Substitutions in a minibinder against an anti-sigma factor antagonist

The target, an anti-sigma factor antagonist from the PVC group: MRECVITREQKDHLDILHLDGSLDAYSFPKLESALNELRETKRHHVILDCASLDYISSAALGALIGFARRSREQKGDLKLARLSPKIFNIVELLGFHKILDIFSDIDQAIRKFA

The starting binder, 79 residues long: SSSDERYARFFLREFKEAQLELVDERIEGFSPGKREAIRARLSGKIDEFARFLEKNPVIDLDDFERFRDEQRAVYEEYR

Predicted complex (target, then binder):
Amino acid sequence: MRECVITREQKDHLDILHLDGSLDAYSFPKLESALNELRETKRHHVILDCASLDYISSAALGALIGFARRSREQKGDLKLARLSPKIFNIVELLGFHKILDIFSDIDQAIRKFA
Amino acid sequence: SSSDERYARFFLREFKEAQLELVDERIEGFSPGKREAIRARLSGKIDEFARFLEKNPVIDLDDFERFRDEQRAVYEEYR
Repeated sequence: MRECVITREQKDHLDILHLDGSLDAYSFPKLESALNELRETKRHHVILDCASLDYISSAALGALIGFARRSREQKGDLKLARLSPKIFNIVELLGFHKILDIFSDIDQAIRKFA
Repeated sequence: SSSDERYARFFLREFKEAQLELVDERIEGFSPGKREAIRARLSGKIDEFARFLEKNPVIDLDDFERFRDEQRAVYEEYR
């Protein structure tokens, strides 16, 4: 079972969560807790840095869509940056690229929160 | 876990909705009768694949290629 190490970086009004490892049924609760803590403290501008993310389960993808929609209700968003080509292709095949806001680099995602 | 089951169910709903939206965009060039027929056929295949994904949580590109090939065959049938 792969762990997912999550490190938080706060930058002005937004938060960057750096994901390292795999997101599956065993590791997703850690990310869910981090996202819930941000929501509870009214921080609704979140970037997931996926440069070191090598796997994501369907359940985790569904959860990310839910958090993105909830963030948008609070005039924020959950944006994804630096998805591997393999994971991005899966997201496109699922049709989720129309729902999730995805960027090739973090600075681009930051600018879109401007 | 119950959170995992809730998110898996949510994933399947979002998947079906996203796939139907893609179908609706793709069939805009067909006549109304063909659009209805294609949509009905592909909605069934989308439901079938969603049930497959529910039982097979590991996402495999080969499974998606087969799914896309089945969709393509339907479009070609009505072209």

The site is mostly helical. The binder's first helix runs from the target's Phe28 and Glu32, across the stretch from Ser58 to Arg69, to Leu94, Phe96 and Lys98. A binder loop and the third helix cover the target's Ile90 and Leu93. All structures and outcomes here are computed predictions, and none comes from an experiment. Each step makes one substitution in the incumbent, the best binder so far.

Step 1. In the binder's first helix, Phe11 rests against target Ser58, Leu94 and Phe96. How does Phe11Met affect binding strength?

Result: Predicted strength decreases, so Phe11 stays. Methionine touches target Ser58, Gly62 and Phe96 but misses Leu94, suggesting that a flexible chain fills this hydrophobic space less well than a ring.

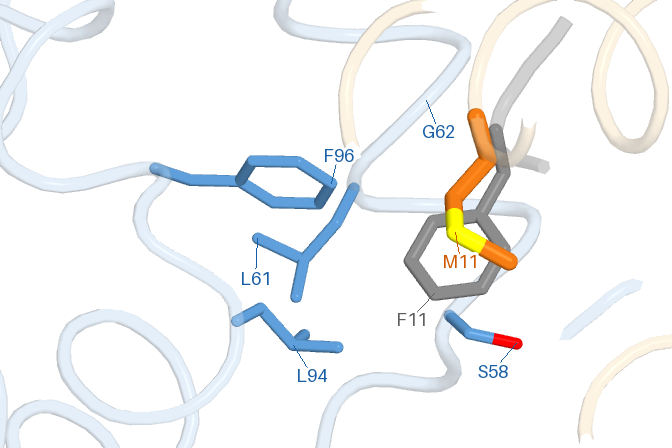
Phe11Met, with the old side chain gray, the new one orange, and target Ser58, Gly62, Leu94 and Phe96 blue. The close-ups each come from a single predicted structure, whose polar contacts are dashed; the text follows the consensus of the predictions, so the two can differ.

Step 2. One turn earlier, binder Tyr7 contacts target Phe28, Ala59 and Ala63 and hydrogen-bonds to Glu32. If we make Tyr7Met, do we lose affinity?

Result: Yes, predicted affinity falls, and tyrosine is retained. Methionine keeps only target Phe28 and Ala59, and the reduced coverage probably accounts for the loss.

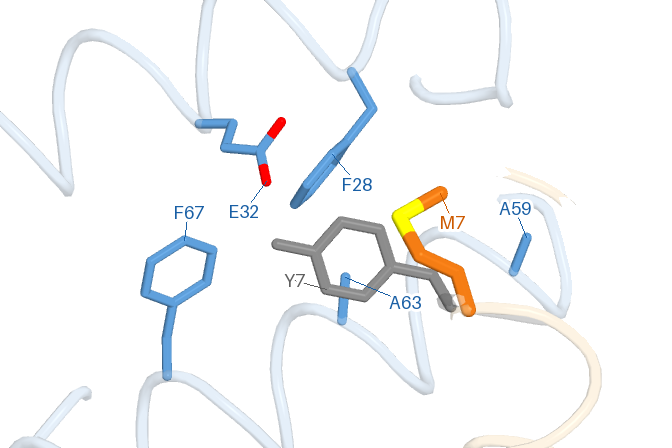
Tyr7Met beside target Phe28, Glu32, Ala59 and Ala63.

Step 3. What verdict would you give Tyr7Val, which puts a small branched side chain among those same neighbours?

Result: Unfavourable; modelled binding goes down, and the incumbent stands. Valine touches only target Ala59 and seems too short to span this patch.

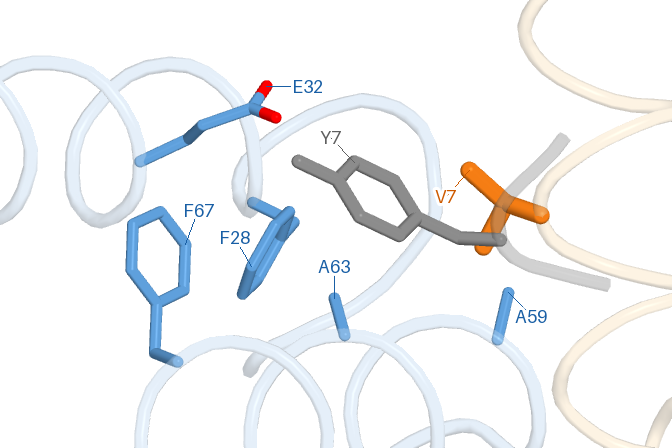
Tyr7Val beside target Phe28, Glu32, Ala59 and Ala63.

Step 4. Near the start of the first helix, binder Asp4 just grazes target Ala25 and Ala59. Does Asp4Glu compromise recognition?

Result: No, predicted recognition improves greatly, and this variant becomes the incumbent. Glutamate lies against target Ala25, Phe28 and Ala59. The charge is unchanged, so the likely benefit is the extra methylene, which brings this nonpolar surface within reach.

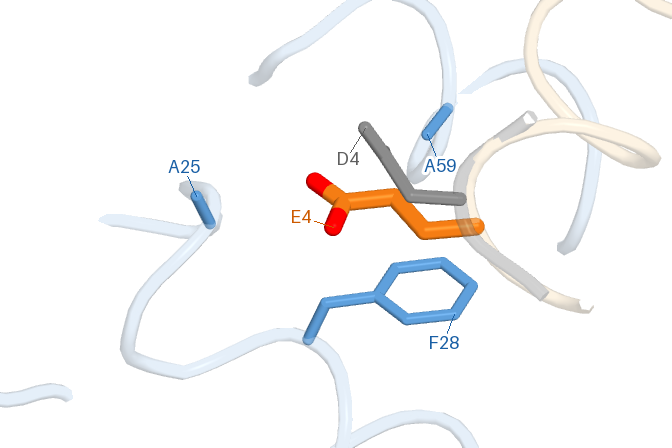
Asp4Glu with target Ala25, Phe28 and Ala59.

Step 5. Farther along the helix, binder Ala18 sits against target Gly95 and Phe96. Is Ala18Leu likely to strengthen binding?

Result: No, it is predicted to weaken it, so alanine remains. Leucine has the same partners, but binder Glu14 loses target Ile65 and binder Phe15 loses target Phe96. The added bulk may prop the helix away from the surface.

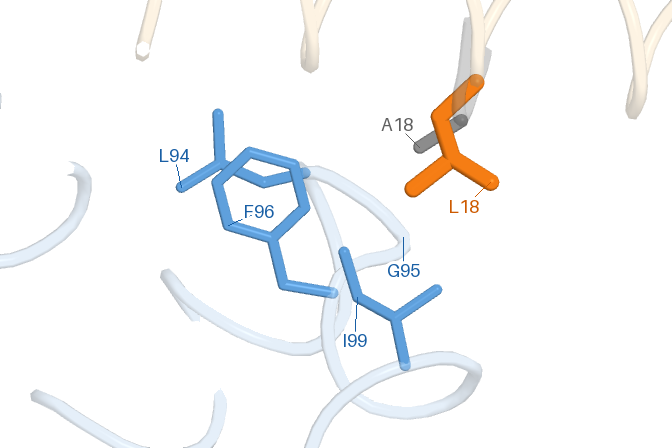
Ala18Leu with target Leu94, Gly95, Phe96 and Ile99.

Step 6. In the incumbent, Phe11 nestles among target Ser58, Leu61, Leu94 and Phe96. What happens to binding with Phe11Lys?

Result: Computed binding decreases sharply, and the substitution is dropped. The binder shifts, with lysine forming a salt bridge to target Glu32 and touching Ala59 and Ala63, while binder Glu4 loses target Phe28. The cost of burying a charge in the hydrophobic pocket probably drives the rearrangement.

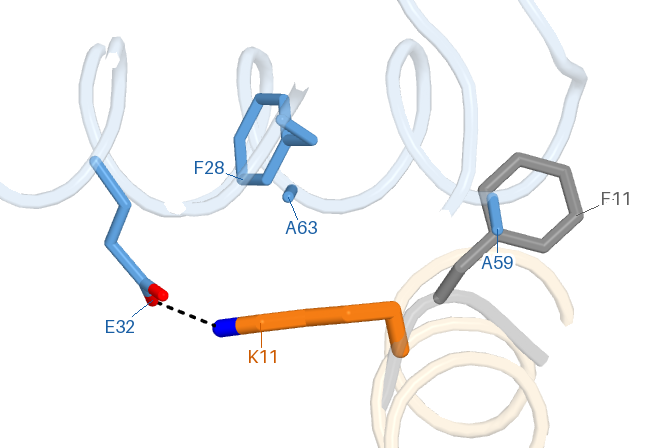
Phe11Lys with target Phe28, Glu32, Ala59 and Ala63, the old binder overlaid on the new pose.

Step 7. Binder Phe15, also in the first helix, leans on target Leu94 and Phe96. What is the impact of Phe15Ile on binding strength?

Result: Predicted strength drops steeply, so Phe15 stays. Isoleucine keeps target Phe96 but loses Leu94, and binder Tyr7 loses target Gly62. Branching next to the backbone may limit its reach and suit the helix poorly.

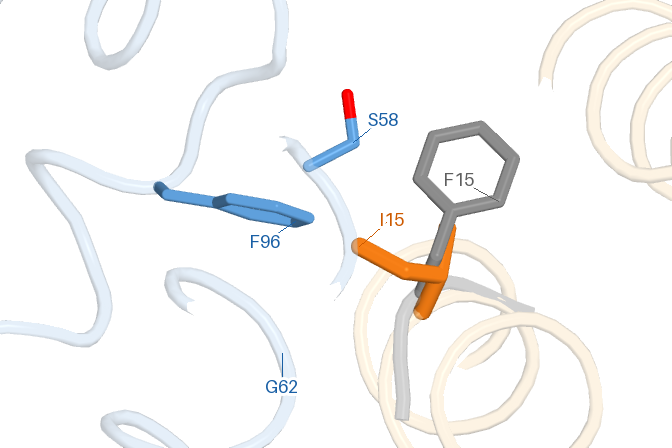
Phe15Ile with target Ser58, Gly62 and Phe96, the old binder overlaid on the new pose.

Step 8. At the tip of the helix, the incumbent's Ser3 hydrogen-bonds to target Glu32. Do we lose affinity with Ser3Thr?

Result: Yes, modelled affinity falls, and serine is kept. Threonine touches target Glu32 without the hydrogen bond, perhaps because its methyl group turns the hydroxyl away.

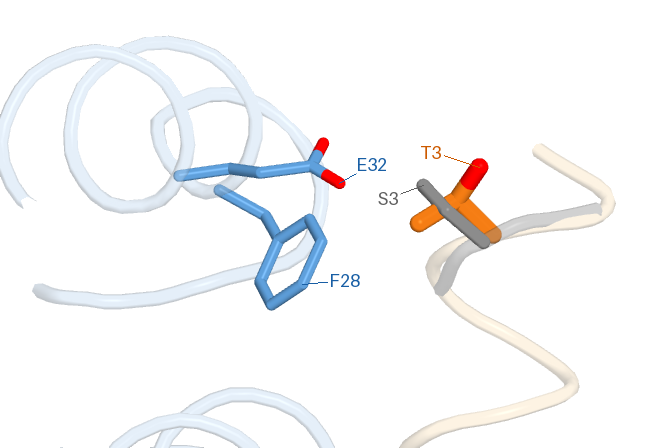
Ser3Thr beside target Phe28 and Glu32.

Step 9. Phe11Asn places a small, neutral amide where the binder's ring meets target Ser58, Leu61, Leu94 and Phe96. What is your verdict?

Result: Strongly unfavourable; predicted binding goes far down, and the incumbent is unchanged. The variant cannot be placed reliably on the target, so its contacts are unknown. Together with methionine and lysine, it suggests that this pocket needs a large hydrophobic group.

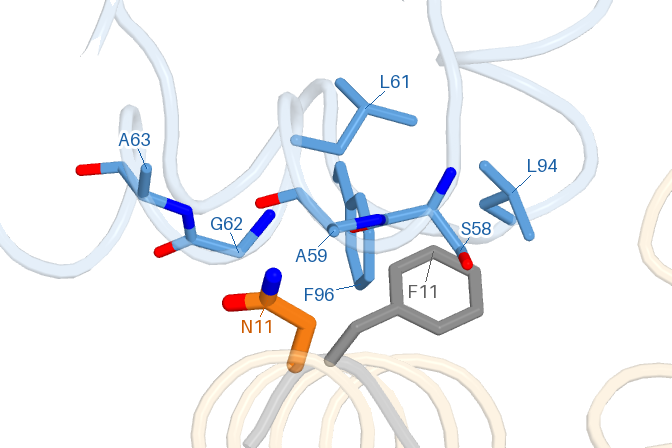
Phe11Asn, overlaid on the earlier design's pose, with target Ser58, Leu61, Leu94 and Phe96.

Step 10. In the binder's loop, Ile59 touches target Ile90. Does Ile59Leu compromise recognition?

Result: No, computed recognition improves, and Leu59 is carried forward. Leucine contacts target Ser58 and Ile90, and the backbones of binder Leu59 and Pro57 hydrogen-bond to target Tyr55. Binder Leu61 also gains target Asn89, and binder Phe64 gains target Ile90. Moving the branch point apparently lets the loop and third helix settle closer.

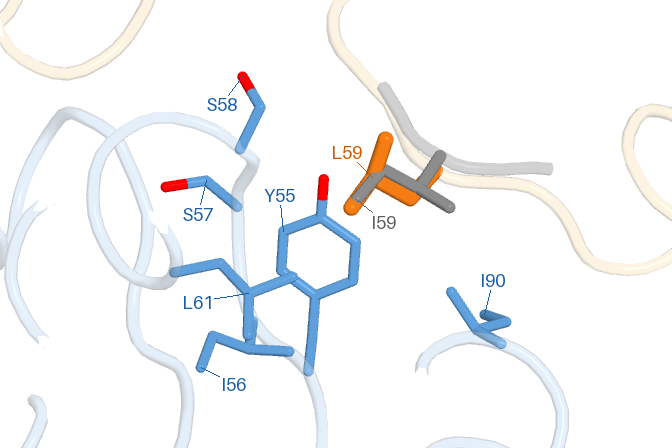
Ile59Leu with target Tyr55, Ser58 and Ile90.

Step 11. The incumbent's Tyr7 lies across target Phe28, Ala59, Gly62 and Ala63. Is Tyr7Phe likely to strengthen binding?

Result: No, it is predicted to weaken it greatly, so tyrosine stays. Phenylalanine keeps the same partners, leaving the loss unexplained by the contacts. The hydroxyl seems to matter, although this incumbent lacks the starting design's hydrogen bond from Tyr7 to target Glu32.

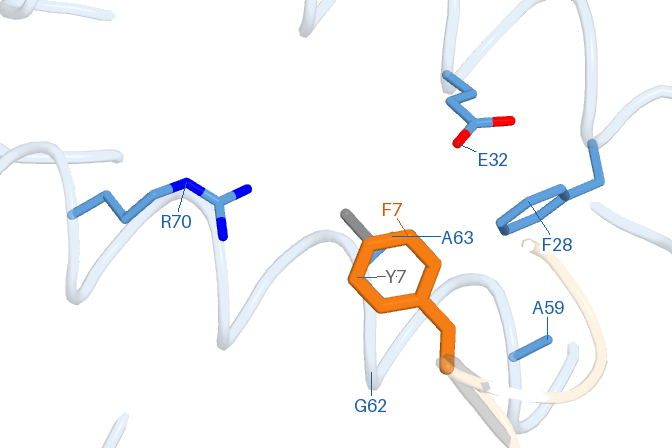
Tyr7Phe among target Phe28, Glu32, Ala59, Gly62 and Ala63.

Step 12. Suppose Tyr7Lys puts a flexible, charged chain on that same patch. What happens to binding?

Result: Modelled binding decreases sharply, and the incumbent holds. Lysine only brushes target Pro29 in a shifted pose, where binder Ser3 loses its bond to target Glu32 and binder Glu4 leaves target Ala25 and Phe28. Tyrosine probably helps anchor this end of the helix.

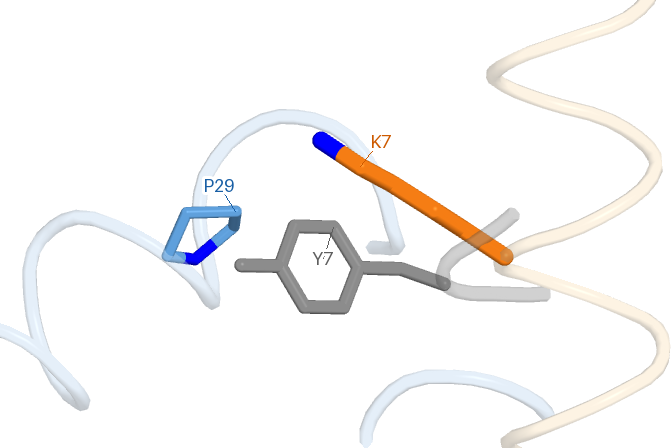
Tyr7Lys near target Pro29, the old binder overlaid on the new pose.

Step 13. In the third helix, binder Phe64 covers target Ile90, Leu93 and Leu94. How does Phe64Leu affect binding strength?

Result: Predicted strength increases, giving a new incumbent. Leucine keeps the same partners, while binder Pro57 loses its backbone bond to target Tyr55. These contacts do not explain the gain, though leucine may fit the aliphatic surface more comfortably.

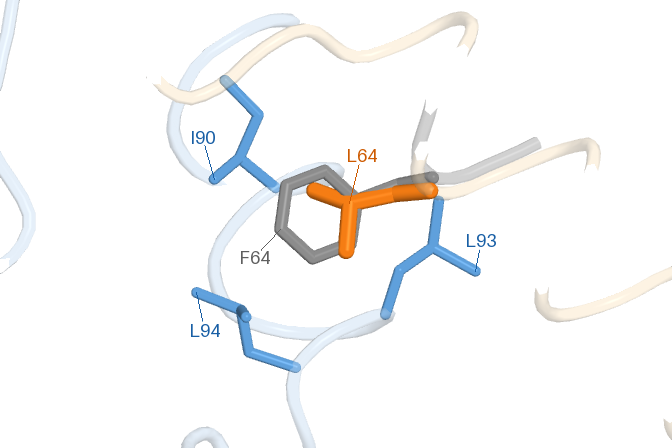
Phe64Leu against target Ile90, Leu93 and Leu94.

Step 14. Binder Leu20, in the first helix, makes no lasting contact with the target. If we make Leu20Met, do we lose affinity?

Result: No, predicted affinity is about the same, and with no clear gain Leu20 remains. Methionine also finds no consistent partner, which probably explains the indifference.

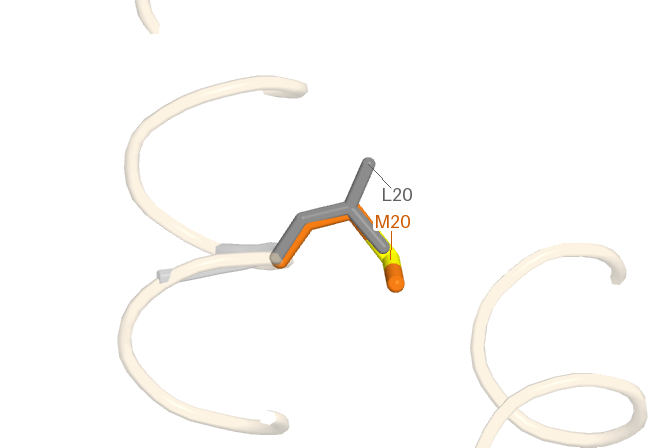
Leu20Met, with no target residue near enough to draw.

Step 15. Binder Phe15 still rests on target Leu94 and Phe96. What verdict would you give Phe15Leu?

Result: Neutral; computed binding is essentially flat, and Phe15 is retained. Leucine holds both partners, and binder Ala8 gains contact with target Ala59. Although isoleucine was tried in an earlier incumbent, the contrast suggests that shape and reach matter more here than aromaticity.

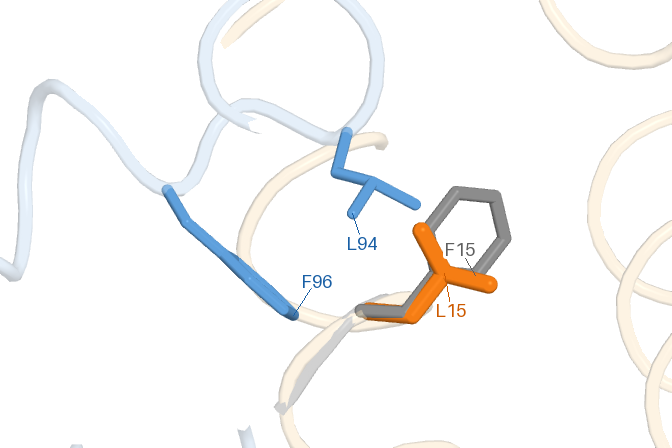
Phe15Leu against target Leu94 and Phe96.

Step 16. In the first helix, binder Ala8 only skims target Ser58 and Ala59. Does Ala8Arg compromise recognition?

Result: No, predicted recognition is about the same, and alanine stays. Arginine rests on target Ala59, with its charged tip presumably free to face solvent at the rim of the interface.

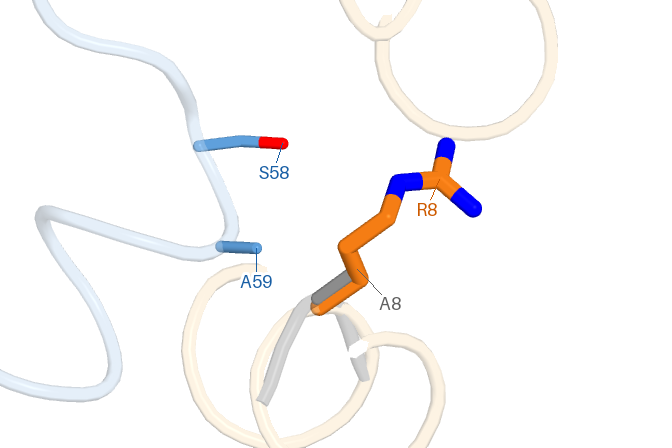
Ala8Arg beside target Ser58 and Ala59.

Step 17. In the loop, binder Leu59 contacts target Ser58 and Ile90 and makes a backbone hydrogen bond to Tyr55. Is Leu59Glu likely to strengthen binding?

Result: No, much weaker binding is expected, so leucine is kept. Glutamate hydrogen-bonds to target Ser58, including its backbone, but gives up Tyr55 and Ile90. The pose shifts, costing binder Ser3 and Glu4 their contacts with target Glu32, Ala25 and Phe28. New polar bonds apparently cannot replace the loop's hydrophobic fit.

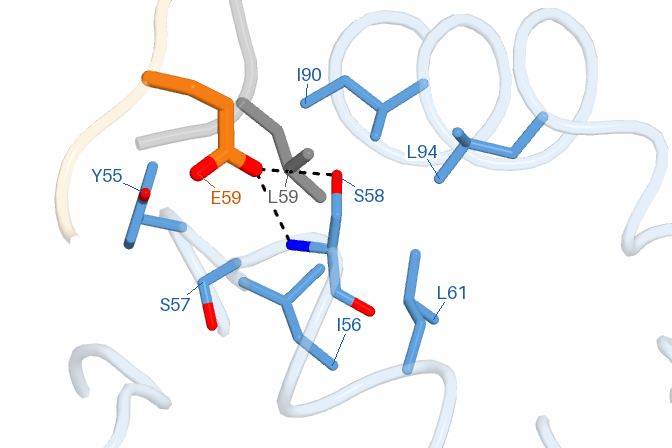
Leu59Glu with target Tyr55, Ser58, Ile90 and Leu94.

The best design overall carries Asp4Glu/Ile59Leu/Phe64Leu. It is predicted to bind far better than the start, and its interface is modelled with confidence.

Its sequence: SSSEERYARFFLREFKEAQLELVDERIEGFSPGKREAIRARLSGKIDEFARFLEKNPVLDLDDLERFRDEQRAVYEEYR

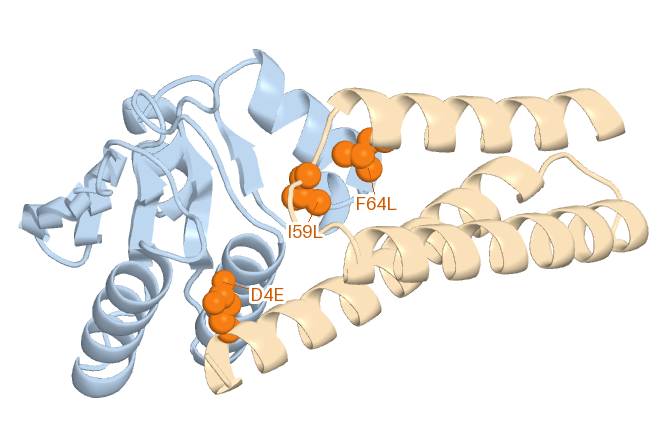
The final complex, with the target pale blue, the binder pale orange and the Asp4Glu/Ile59Leu/Phe64Leu side chains as orange spheres.

Against this target, the predictions favor a first helix anchored by Tyr7, hydroxyl included, near target Phe28, and by Phe11 in the pocket lined by target Leu61, Leu94 and Phe96. Binder position 15 takes phenylalanine or leucine, position 18 prefers a small side chain, and the tip does best with Ser3 for hydrogen bonding and Glu4 for reach. Leucines at binder positions 59 and 64 suit the hydrophobic surface around target Ile90, while binder positions 8 and 20 tolerate the substitutions tried. The modelled interface also includes packing by binder Phe10, hydrogen bonds from binder Gln19 to the target backbone, and salt bridges from binder Glu14 and Glu25 to target Arg69 and Lys98 respectively, though no step tests these.

In the binder, the predictions disfavor a charge at 7, 11 or 59, smaller replacements for the rings at 7 and 11, branching next to the backbone at 3, 15 or 59, and extra bulk at 18.